The binder covers two neighbouring patches on acylphosphatase from Ligilactobacillus saerimneri. One is the greasy face of the target's N-terminal helix. The other runs from a glycine-rich loop, whose backbone offers hydrogen bonds, into a helix bearing an accessible phenylalanine. The binder is an 89-residue miniprotein with four helices.

Target sequence: MSLWDKLRAKFALPADYELQTPNLPHFNPNAPIIRQECFFSGQVQGVGFRFQTAELAQQLSLTGWVKNLDDGRVQAVFQGPSDKIAFIKKALAQRPYIKITHITSRKLAVIPDEHVFEPRY

Starting binder sequence: SKEEIIRILIKNSPIIQYLVEQMEKNPGSEEIMKKVKEVMAILKQILEDATKDNYDEYFDSLLKKYDEIIKIDDYDEMLKKLKDLKKDF

A model of the two together, with the target as the first chain:
Amino acid sequence: MSLWDKLRAKFALPADYELQTPNLPHFNPNAPIIRQECFFSGQVQGVGFRFQTAELAQQLSLTGWVKNLDDGRVQAVFQGPSDKIAFIKKALAQRPYIKITHITSRKLAVIPDEHVFEPRY
Amino acid sequence: SKEEIIRILIKNSPIIQYLVEQMEKNPGSEEIMKKVKEVMAILKQILEDATKDNYDEYFDSLLKKYDEIIKIDDYDEMLKKLKDLKKDF
């Protein structure tokens, strides 16, 4: 029995929301590789947003990073196929506890040799 | 692995929010304070086990905050520290 199972069995905690792999659409193998900076506004800090972003980006093989800003927004930089970047923004908007009220985005120049997606602190 | 640690942090966030809500709804309750300490001790163990081979200043800082909360005996101080911890997520 895992420590998670012990915790759930012993205490009346809210159900873990499981990080379900979303039903992935067909991604276009010819989608252009882009780099996009995004700023997320709403209920996006203190709800695990940057960690959920990192997990989904890693599942999609996107590179870049995500960071909580002092003004309450979350900043993310995504690099990869444009359709996957569009998808991750939609998928994050559907996660429990996250409420995105506004996204601003701009394109950045693609950079070489970025291999990971990581949360920043 | 860092993937495992990220999944742990995602799961911790709603649990910490639940504990904050329980403390707010039950001011001064010794039973709730005991529950918070027990839950936080298990969360600390889970994160500690997952990070023992992957030292990182951020993870170490979280573990110290978990441990601090477990040791607090004042209800209002514990609630304040738990709310502050939630901001790390």

At the start, binder helix 2 lies against target Leu3, Trp4, Leu7 and Phe11. Helix 1 spans both patches, and joins helix 3 and the binder's tail around target Phe51. All structures and binding effects here are computed predictions, not experimental measurements. Each variant is built on and compared with the baseline, the best design so far.

## Variant 1: V39I and Q45G

Q: Should I expect V39I with Q45G to boost binding?

A: No, expect a steep decline. Binder Val39 rests on target Leu7 and Phe11, and binder Gln45 on target Leu3, but the variant cannot be placed reliably on the target. Glycine may destabilize helix 2, though there are no trustworthy new contacts to inspect.

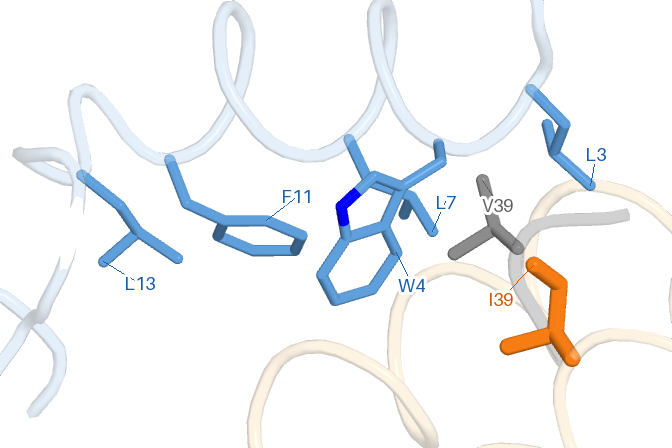
V39I near target Leu7 and Phe11, with the old side chain gray, the new one orange and target residues blue. These views use one predicted model apiece and draw its polar contacts as dashes; the text goes by what most predictions agree on, which may be fewer bonds.

## Variant 2: I15Y and K35V

Q: Do I15Y and K35V leave predicted binding unchanged?

A: No, it goes down. Binder Ile15 only grazes the target, whereas tyrosine presses against target Leu7, Phe11 and Leu13. Binder position 35 meets target Phe11 either way. The added contact does not explain the decline.

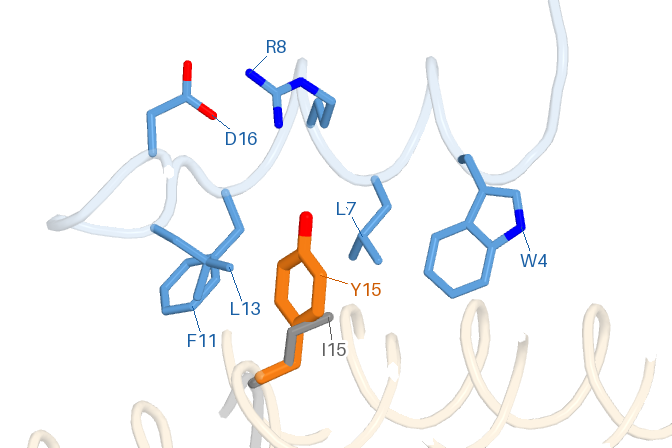
I15Y among target Trp4, Leu7, Phe11 and Leu13.

## Variant 3: L43V and F59Y

Q: Does the L43V, F59Y variant retain less predicted affinity than the baseline?

A: No, it holds more, and becomes the baseline. Shortening binder Leu43 trades packing against target Trp4 for a light touch on target Leu7, while either ring at binder position 59 just brushes target Tyr121. These contacts leave the gain unexplained, and neither replacement can claim it alone.

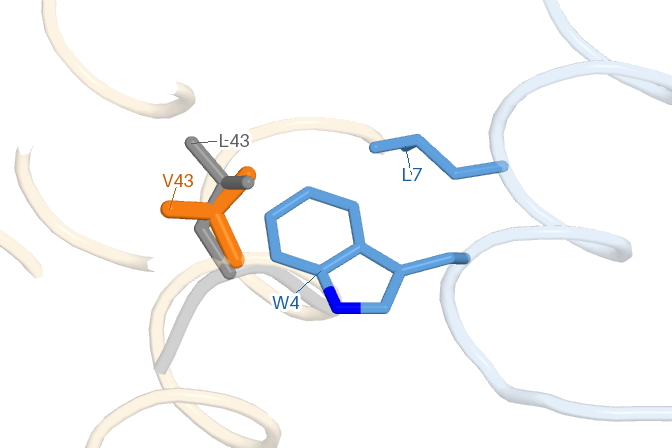
L43V beside target Trp4 and Leu7.

## Variant 4: L9Y and F89S

Q: Should I expect L9Y with F89S to strengthen binding?

A: No, expect a large drop, with no dependable bound structure. In the baseline, binder Leu9 and Phe89 both lean on target Phe51, and the latter also makes a backbone hydrogen bond with target Gly48. Tyrosine may crowd this hydrophobic cluster, or serine may leave it underfilled.

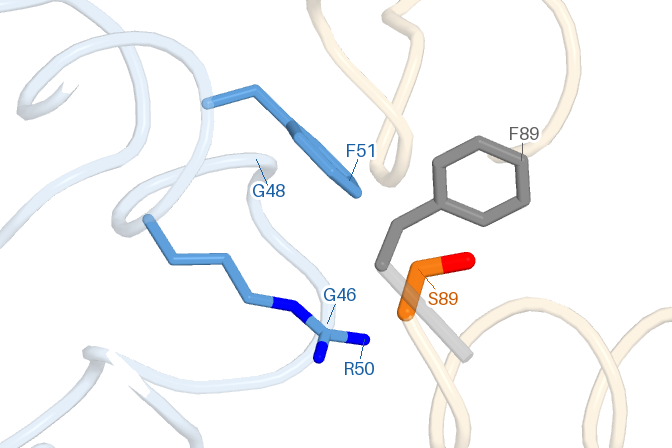
F89S, with the variant laid onto the earlier design's pose, near target Gly46, Gly48, Arg50 and Phe51.

## Variant 5: D49V and Y58I

Q: Is modelled binding unchanged by D49V and Y58I?

A: No, it falls sharply. Binder position 49 loses a faint contact with target Leu3. Binder Ile58 keeps the tyrosine's partners, target Phe51 and Tyr121, and adds target Pro119, Arg120 and a hydrogen bond to Tyr121. Binder Phe89 gains a backbone bond to target Phe49. The richer contacts do not account for the loss.

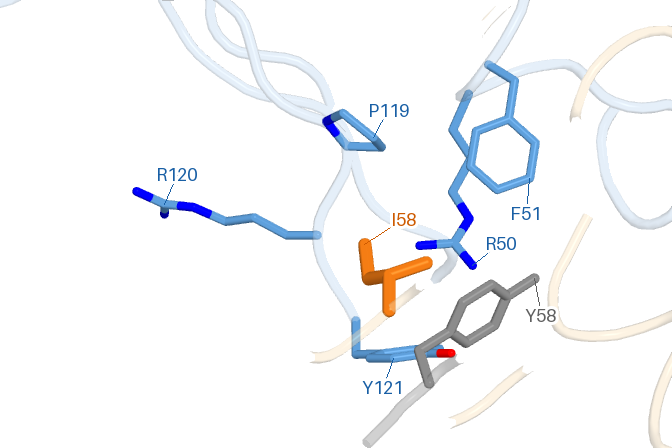
Y58I with target Phe51, Pro119, Arg120 and Tyr121.

## Variant 6: P14N and Q17Y

Q: Does the P14N, Q17Y variant keep less computed affinity than the baseline?

A: No, it holds more, and both replacements are carried forward. Binder Asn14 preserves proline's packing against target Tyr17 and Tyr97 and adds a hydrogen bond to the backbone of target Asp16. Binder Gln17 has no lasting contact, but its tyrosine successor lies against target Val47 and Tyr97 and hydrogen-bonds to target Gln43. Binder Ile15 also reaches target Tyr17. Together, the pair plausibly anchors helix 1 on these partly polar loops.

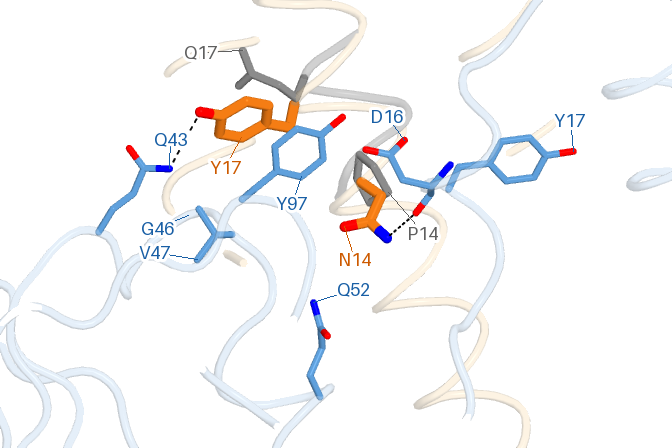
P14N and Q17Y facing target Asp16, Tyr17, Gln43, Val47 and Tyr97.

## Variant 7: Y58Q and F89T

Q: Should I expect a boost in binding from Y58Q and F89T?

A: No, expect a severe decline. Binder position 58 lets go of target Phe51 and Tyr121. Binder Thr89 still meets target Phe51 and hydrogen-bonds to the backbone of target Gly46, Val47 and Gly48, while binder Ser13 loses its bond to that loop. The new polar contacts apparently cannot make up for two aromatic rings.

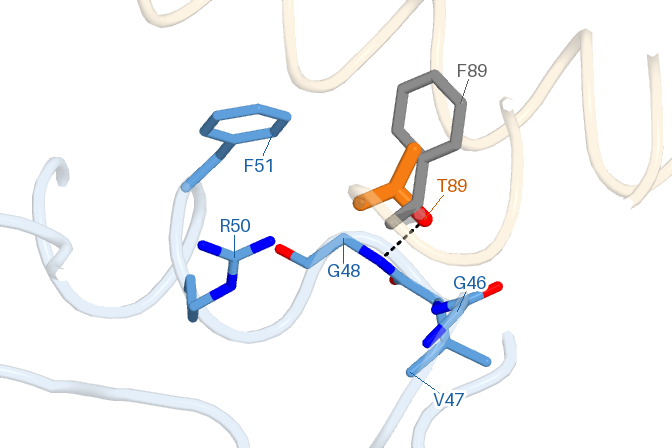
F89T beside target Gly46, Val47, Gly48 and Phe51.

## Variant 8: E3W and I10Y

Q: Do E3W and I10Y leave computed binding where it is?

A: No, it goes down. Binder Trp3 settles on target Ala54 and Gln58, where glutamate makes little contact. Binder Tyr10 keeps target Leu19 and Gln52 and adds Glu18, but gives up isoleucine's hold on target Phe51 and Glu55. Binder Phe89 also loses its bond to target Gly48. The larger ring at position 10 may fit poorly against the target helix.

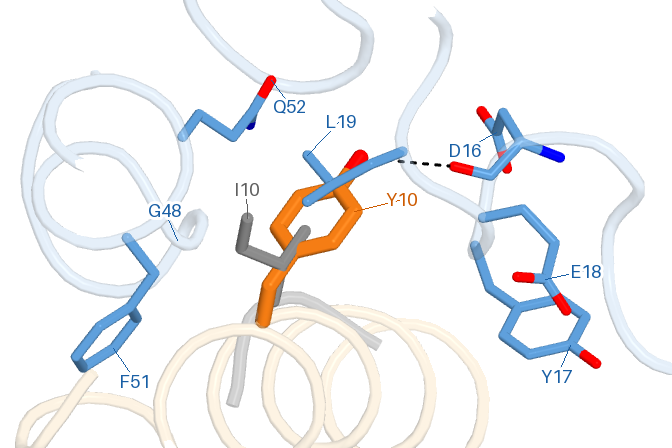
I10Y among target Glu18, Leu19, Phe51 and Gln52.

## Variant 9: Y17H and D67E

Q: Does the Y17H, D67E variant retain less predicted affinity than the baseline?

A: No, it retains about the same, so the baseline stays. Binder His17 keeps target Tyr97 but drops the contact with target Val47 and the bond to Gln43, suggesting that those two are dispensable. Binder position 67 stays clear of the target.

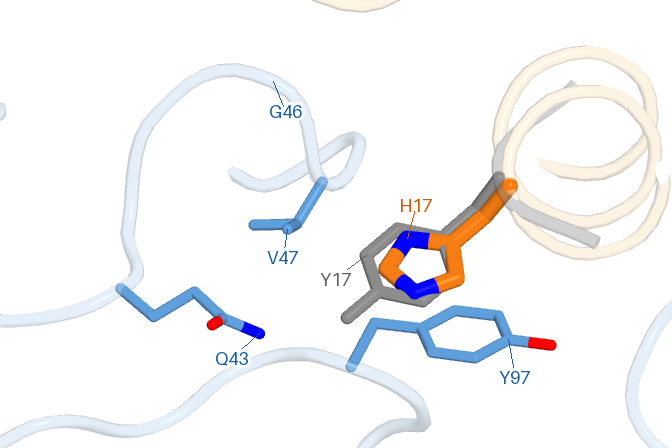
Y17H near target Gln43, Val47 and Tyr97.

## Variant 10: E38M and D88Q

Q: Should I expect E38M with D88Q to boost binding?

A: No, expect essentially no change. Binder Met38 touches target Phe11 as glutamate does. Binder position 88 bonds to target Arg50 through its own backbone, which probably makes the side chain matter less.

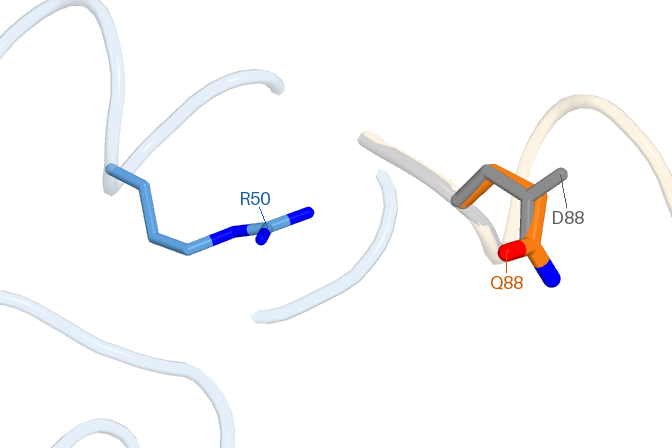
D88Q next to target Arg50.

## Variant 11: Y17W and Y58Q

Q: Do Y17W and Y58Q leave predicted binding unchanged?

A: No, it drops a long way. Binder Trp17 covers target Gln43, Gly46, Val47 and Tyr97 without tyrosine's hydrogen bond, and binder Lys86 loses its bond to target Gly46. Binder Gln58 keeps target Tyr121 but not Phe51. Y58Q, shared with variant 7, is the likelier culprit, though neither variant isolates it.

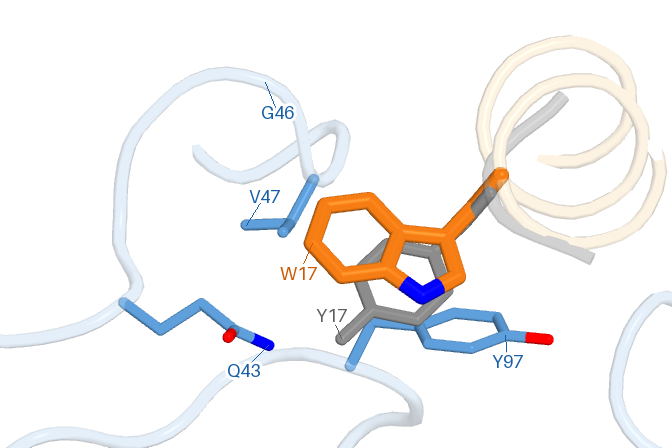
Y17W with target Gln43, Gly46, Val47 and Tyr97.

## Variant 12: Y17F and V39M

Q: Does the Y17F, V39M variant hold less modelled affinity than the baseline?

A: Yes, it holds less. Binder Phe17 stays on target Val47 and Tyr97 but cannot bond to Gln43, and binder Met39 extends to target Leu13. Binder Ser13, Asn14 and Lys86 each lose a contact. Since histidine forgoes the same bond without evident cost, a shift in seating, perhaps from the longer methionine, seems more plausible than the missing bond alone.

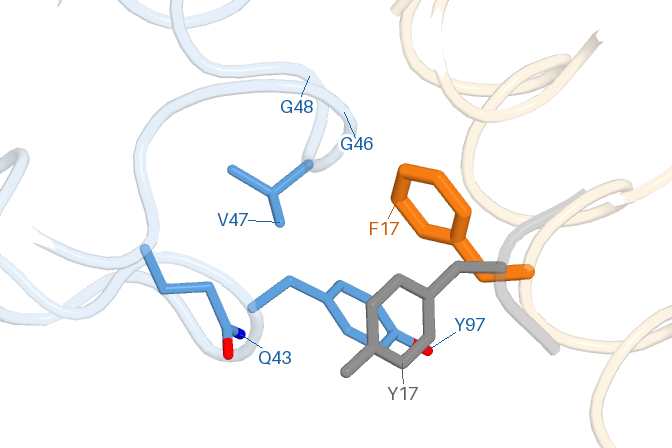
Y17F near target Gln43, Gly46, Val47 and Tyr97.

## Variant 13: N14V and Y58I

Q: Should I expect tighter binding from N14V and Y58I?

A: No, expect a large decline. Binder Val14 still sits on target Tyr17 and Tyr97 but has no amide to bond with target Asp16. Binder Ile58 loses target Phe51, and binder Lys86 its bond to target Gly46. Either replacement could contribute, but removing binder Tyr58 again accompanies a heavy loss.

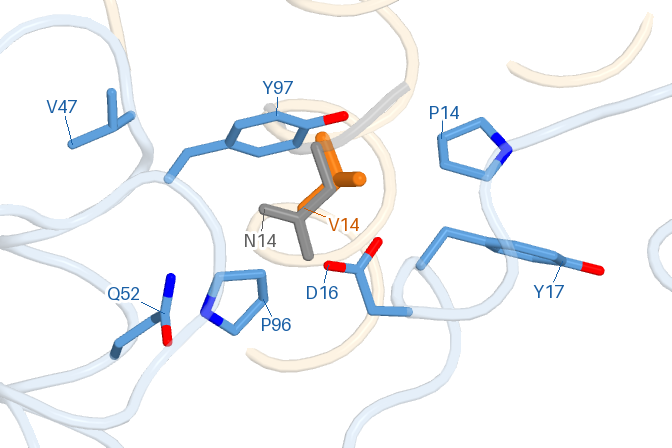
N14V beside target Asp16, Tyr17 and Tyr97.

## Variant 14: N12S and K35E

Q: Is computed binding unchanged by N12S and K35E?

A: Yes, roughly unchanged. Binder position 12 only skims target Trp4, before and after. Binder Glu35 leans on target Phe11 as lysine does, so this contact probably uses the side chain's carbon stem rather than its charge.

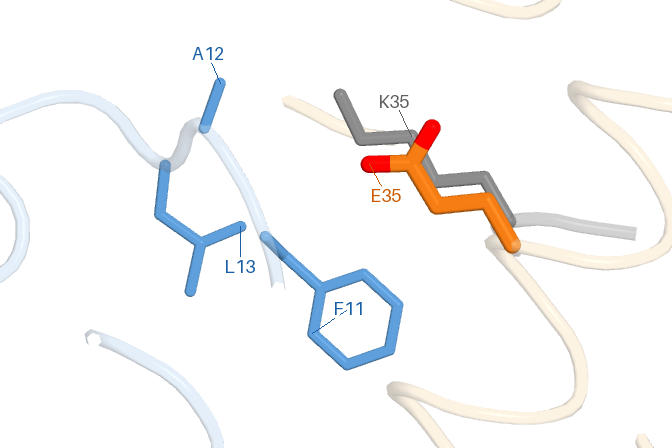
K35E near target Phe11, Ala12 and Leu13.

## Variant 15: L9E and Y17S

Q: Does the L9E, Y17S variant retain less predicted affinity than the baseline?

A: Yes, far less. Binder Glu9 remains against target Phe51, but burying a carboxylate where leucine sat is likely costly. Binder Ser17 keeps only target Tyr97, as histidine does, yet offers no ring to cover it. Both changes may contribute.

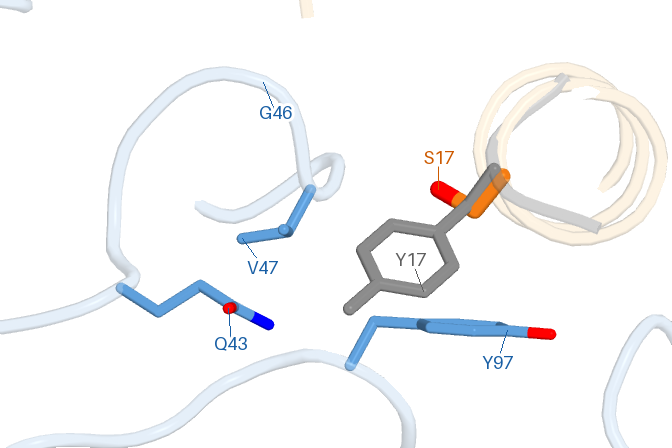
Y17S with target Gln43, Val47 and Tyr97.

## Variant 16: Y18K and K86L

Q: Should I expect Y18K with K86L to improve binding?

A: No, expect a decline. Binder Lys18 leaves the tyrosine's place on target Leu13 and Pro14 for target Phe11. Binder Leu86 cannot supply lysine's hydrogen bond to target Gly46, and binder Phe89 loses its bond to target Gly48. A looser hold on either loop could be responsible.

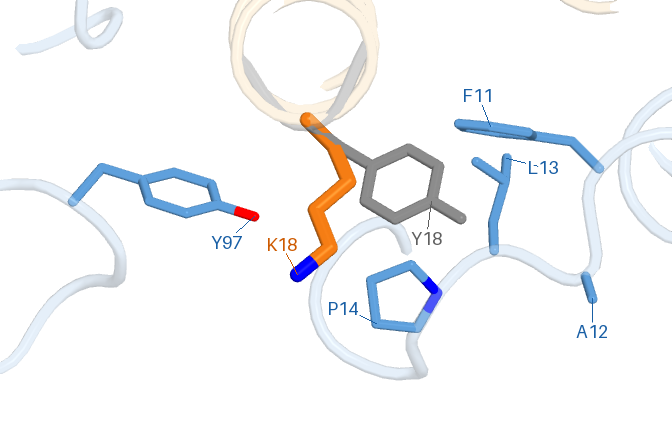
Y18K near target Phe11, Leu13 and Pro14.

## Variant 17: Y18F and Q45T

Q: Do Y18F and Q45T leave modelled binding unchanged?

A: Yes, about unchanged. Binder Phe18 still covers target Leu13 and Pro14, suggesting that the ring suffices without a hydroxyl. Binder position 45 releases target Leu3, and binder Ile15 trades target Tyr17 for Trp4, at no apparent net cost.

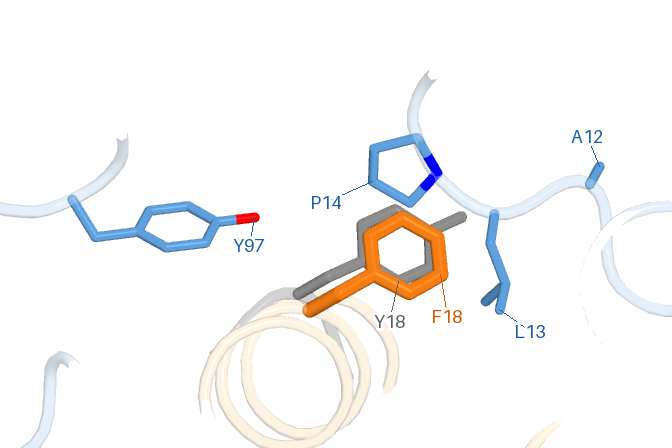
Y18F beside target Leu13 and Pro14.

## Variant 18: V39I and Y55R

Q: Does the V39I, Y55R variant keep less computed affinity than the baseline?

A: No, it keeps about the same, and the baseline stands. Binder Ile39 meets target Leu7 and Phe11 as valine does, and binder position 55 has no persistent contact either way. This points toward Q45G as the trouble in variant 1.

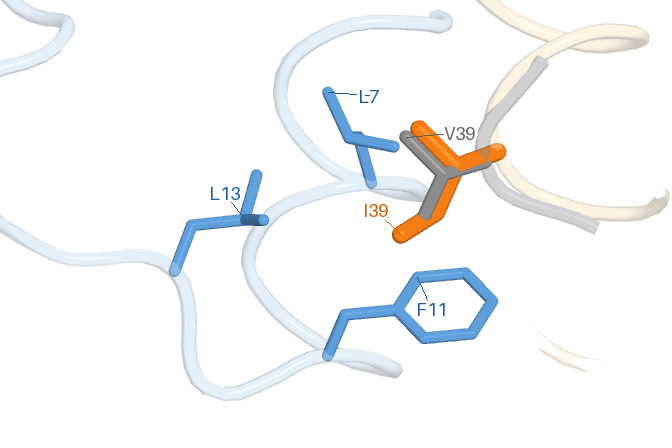
V39I against target Leu7, Phe11 and Leu13.

## The resulting design

The best design is variant 6, which carries P14N, Q17Y, L43V and F59Y. It is predicted to bind far better than the start, with a confidently modelled interface.

Final binder sequence: SKEEIIRILIKNSNIIYYLVEQMEKNPGSEEIMKKVKEVMAIVKQILEDATKDNYDEYYDSLLKKYDEIIKIDDYDEMLKKLKDLKKDF

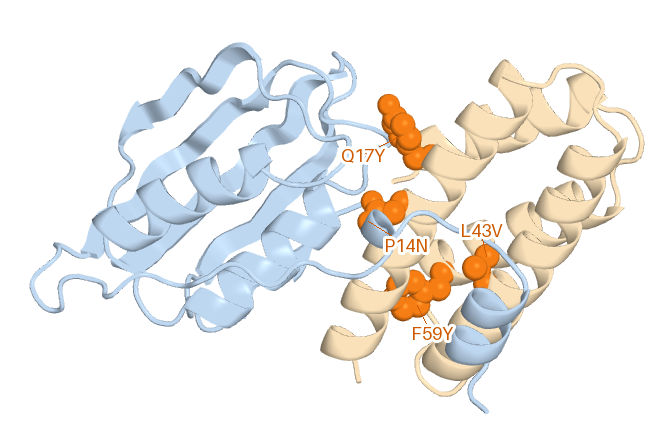
The whole final complex, with the target pale blue, the binder pale orange and side chains that differ from the start as orange spheres.

Because replacements come in pairs, lessons about single positions are inferences. The predictions favor a hydrophobic collar around target Phe51, built from aliphatic binder Ile6, Leu9 and Ile10 and aromatic Tyr58 and Phe89. Every variant lacking binder Tyr58 fares far worse, even when contacts multiply.

Along the target's loops, they favor hydrogen bonds to the backbone from binder Ser13, Asn14, Lys86 and the main chain of Phe89. Binder position 17 suits a polar ring, tyrosine or histidine, against target Tyr97, and position 18 suits tyrosine or phenylalanine over target Leu13 and Pro14. The target's N-terminal helix takes compact aliphatic side chains, such as binder Val39, Ile42 and Ile46. Binder positions 12, 35, 38, 55, 67 and 88 tolerate the replacements seen in the neutral variants.

The predictions argue against charged or small polar residues in the collar, bulky rings at binder positions 9, 10 and 15, and glycine at position 45 of helix 2.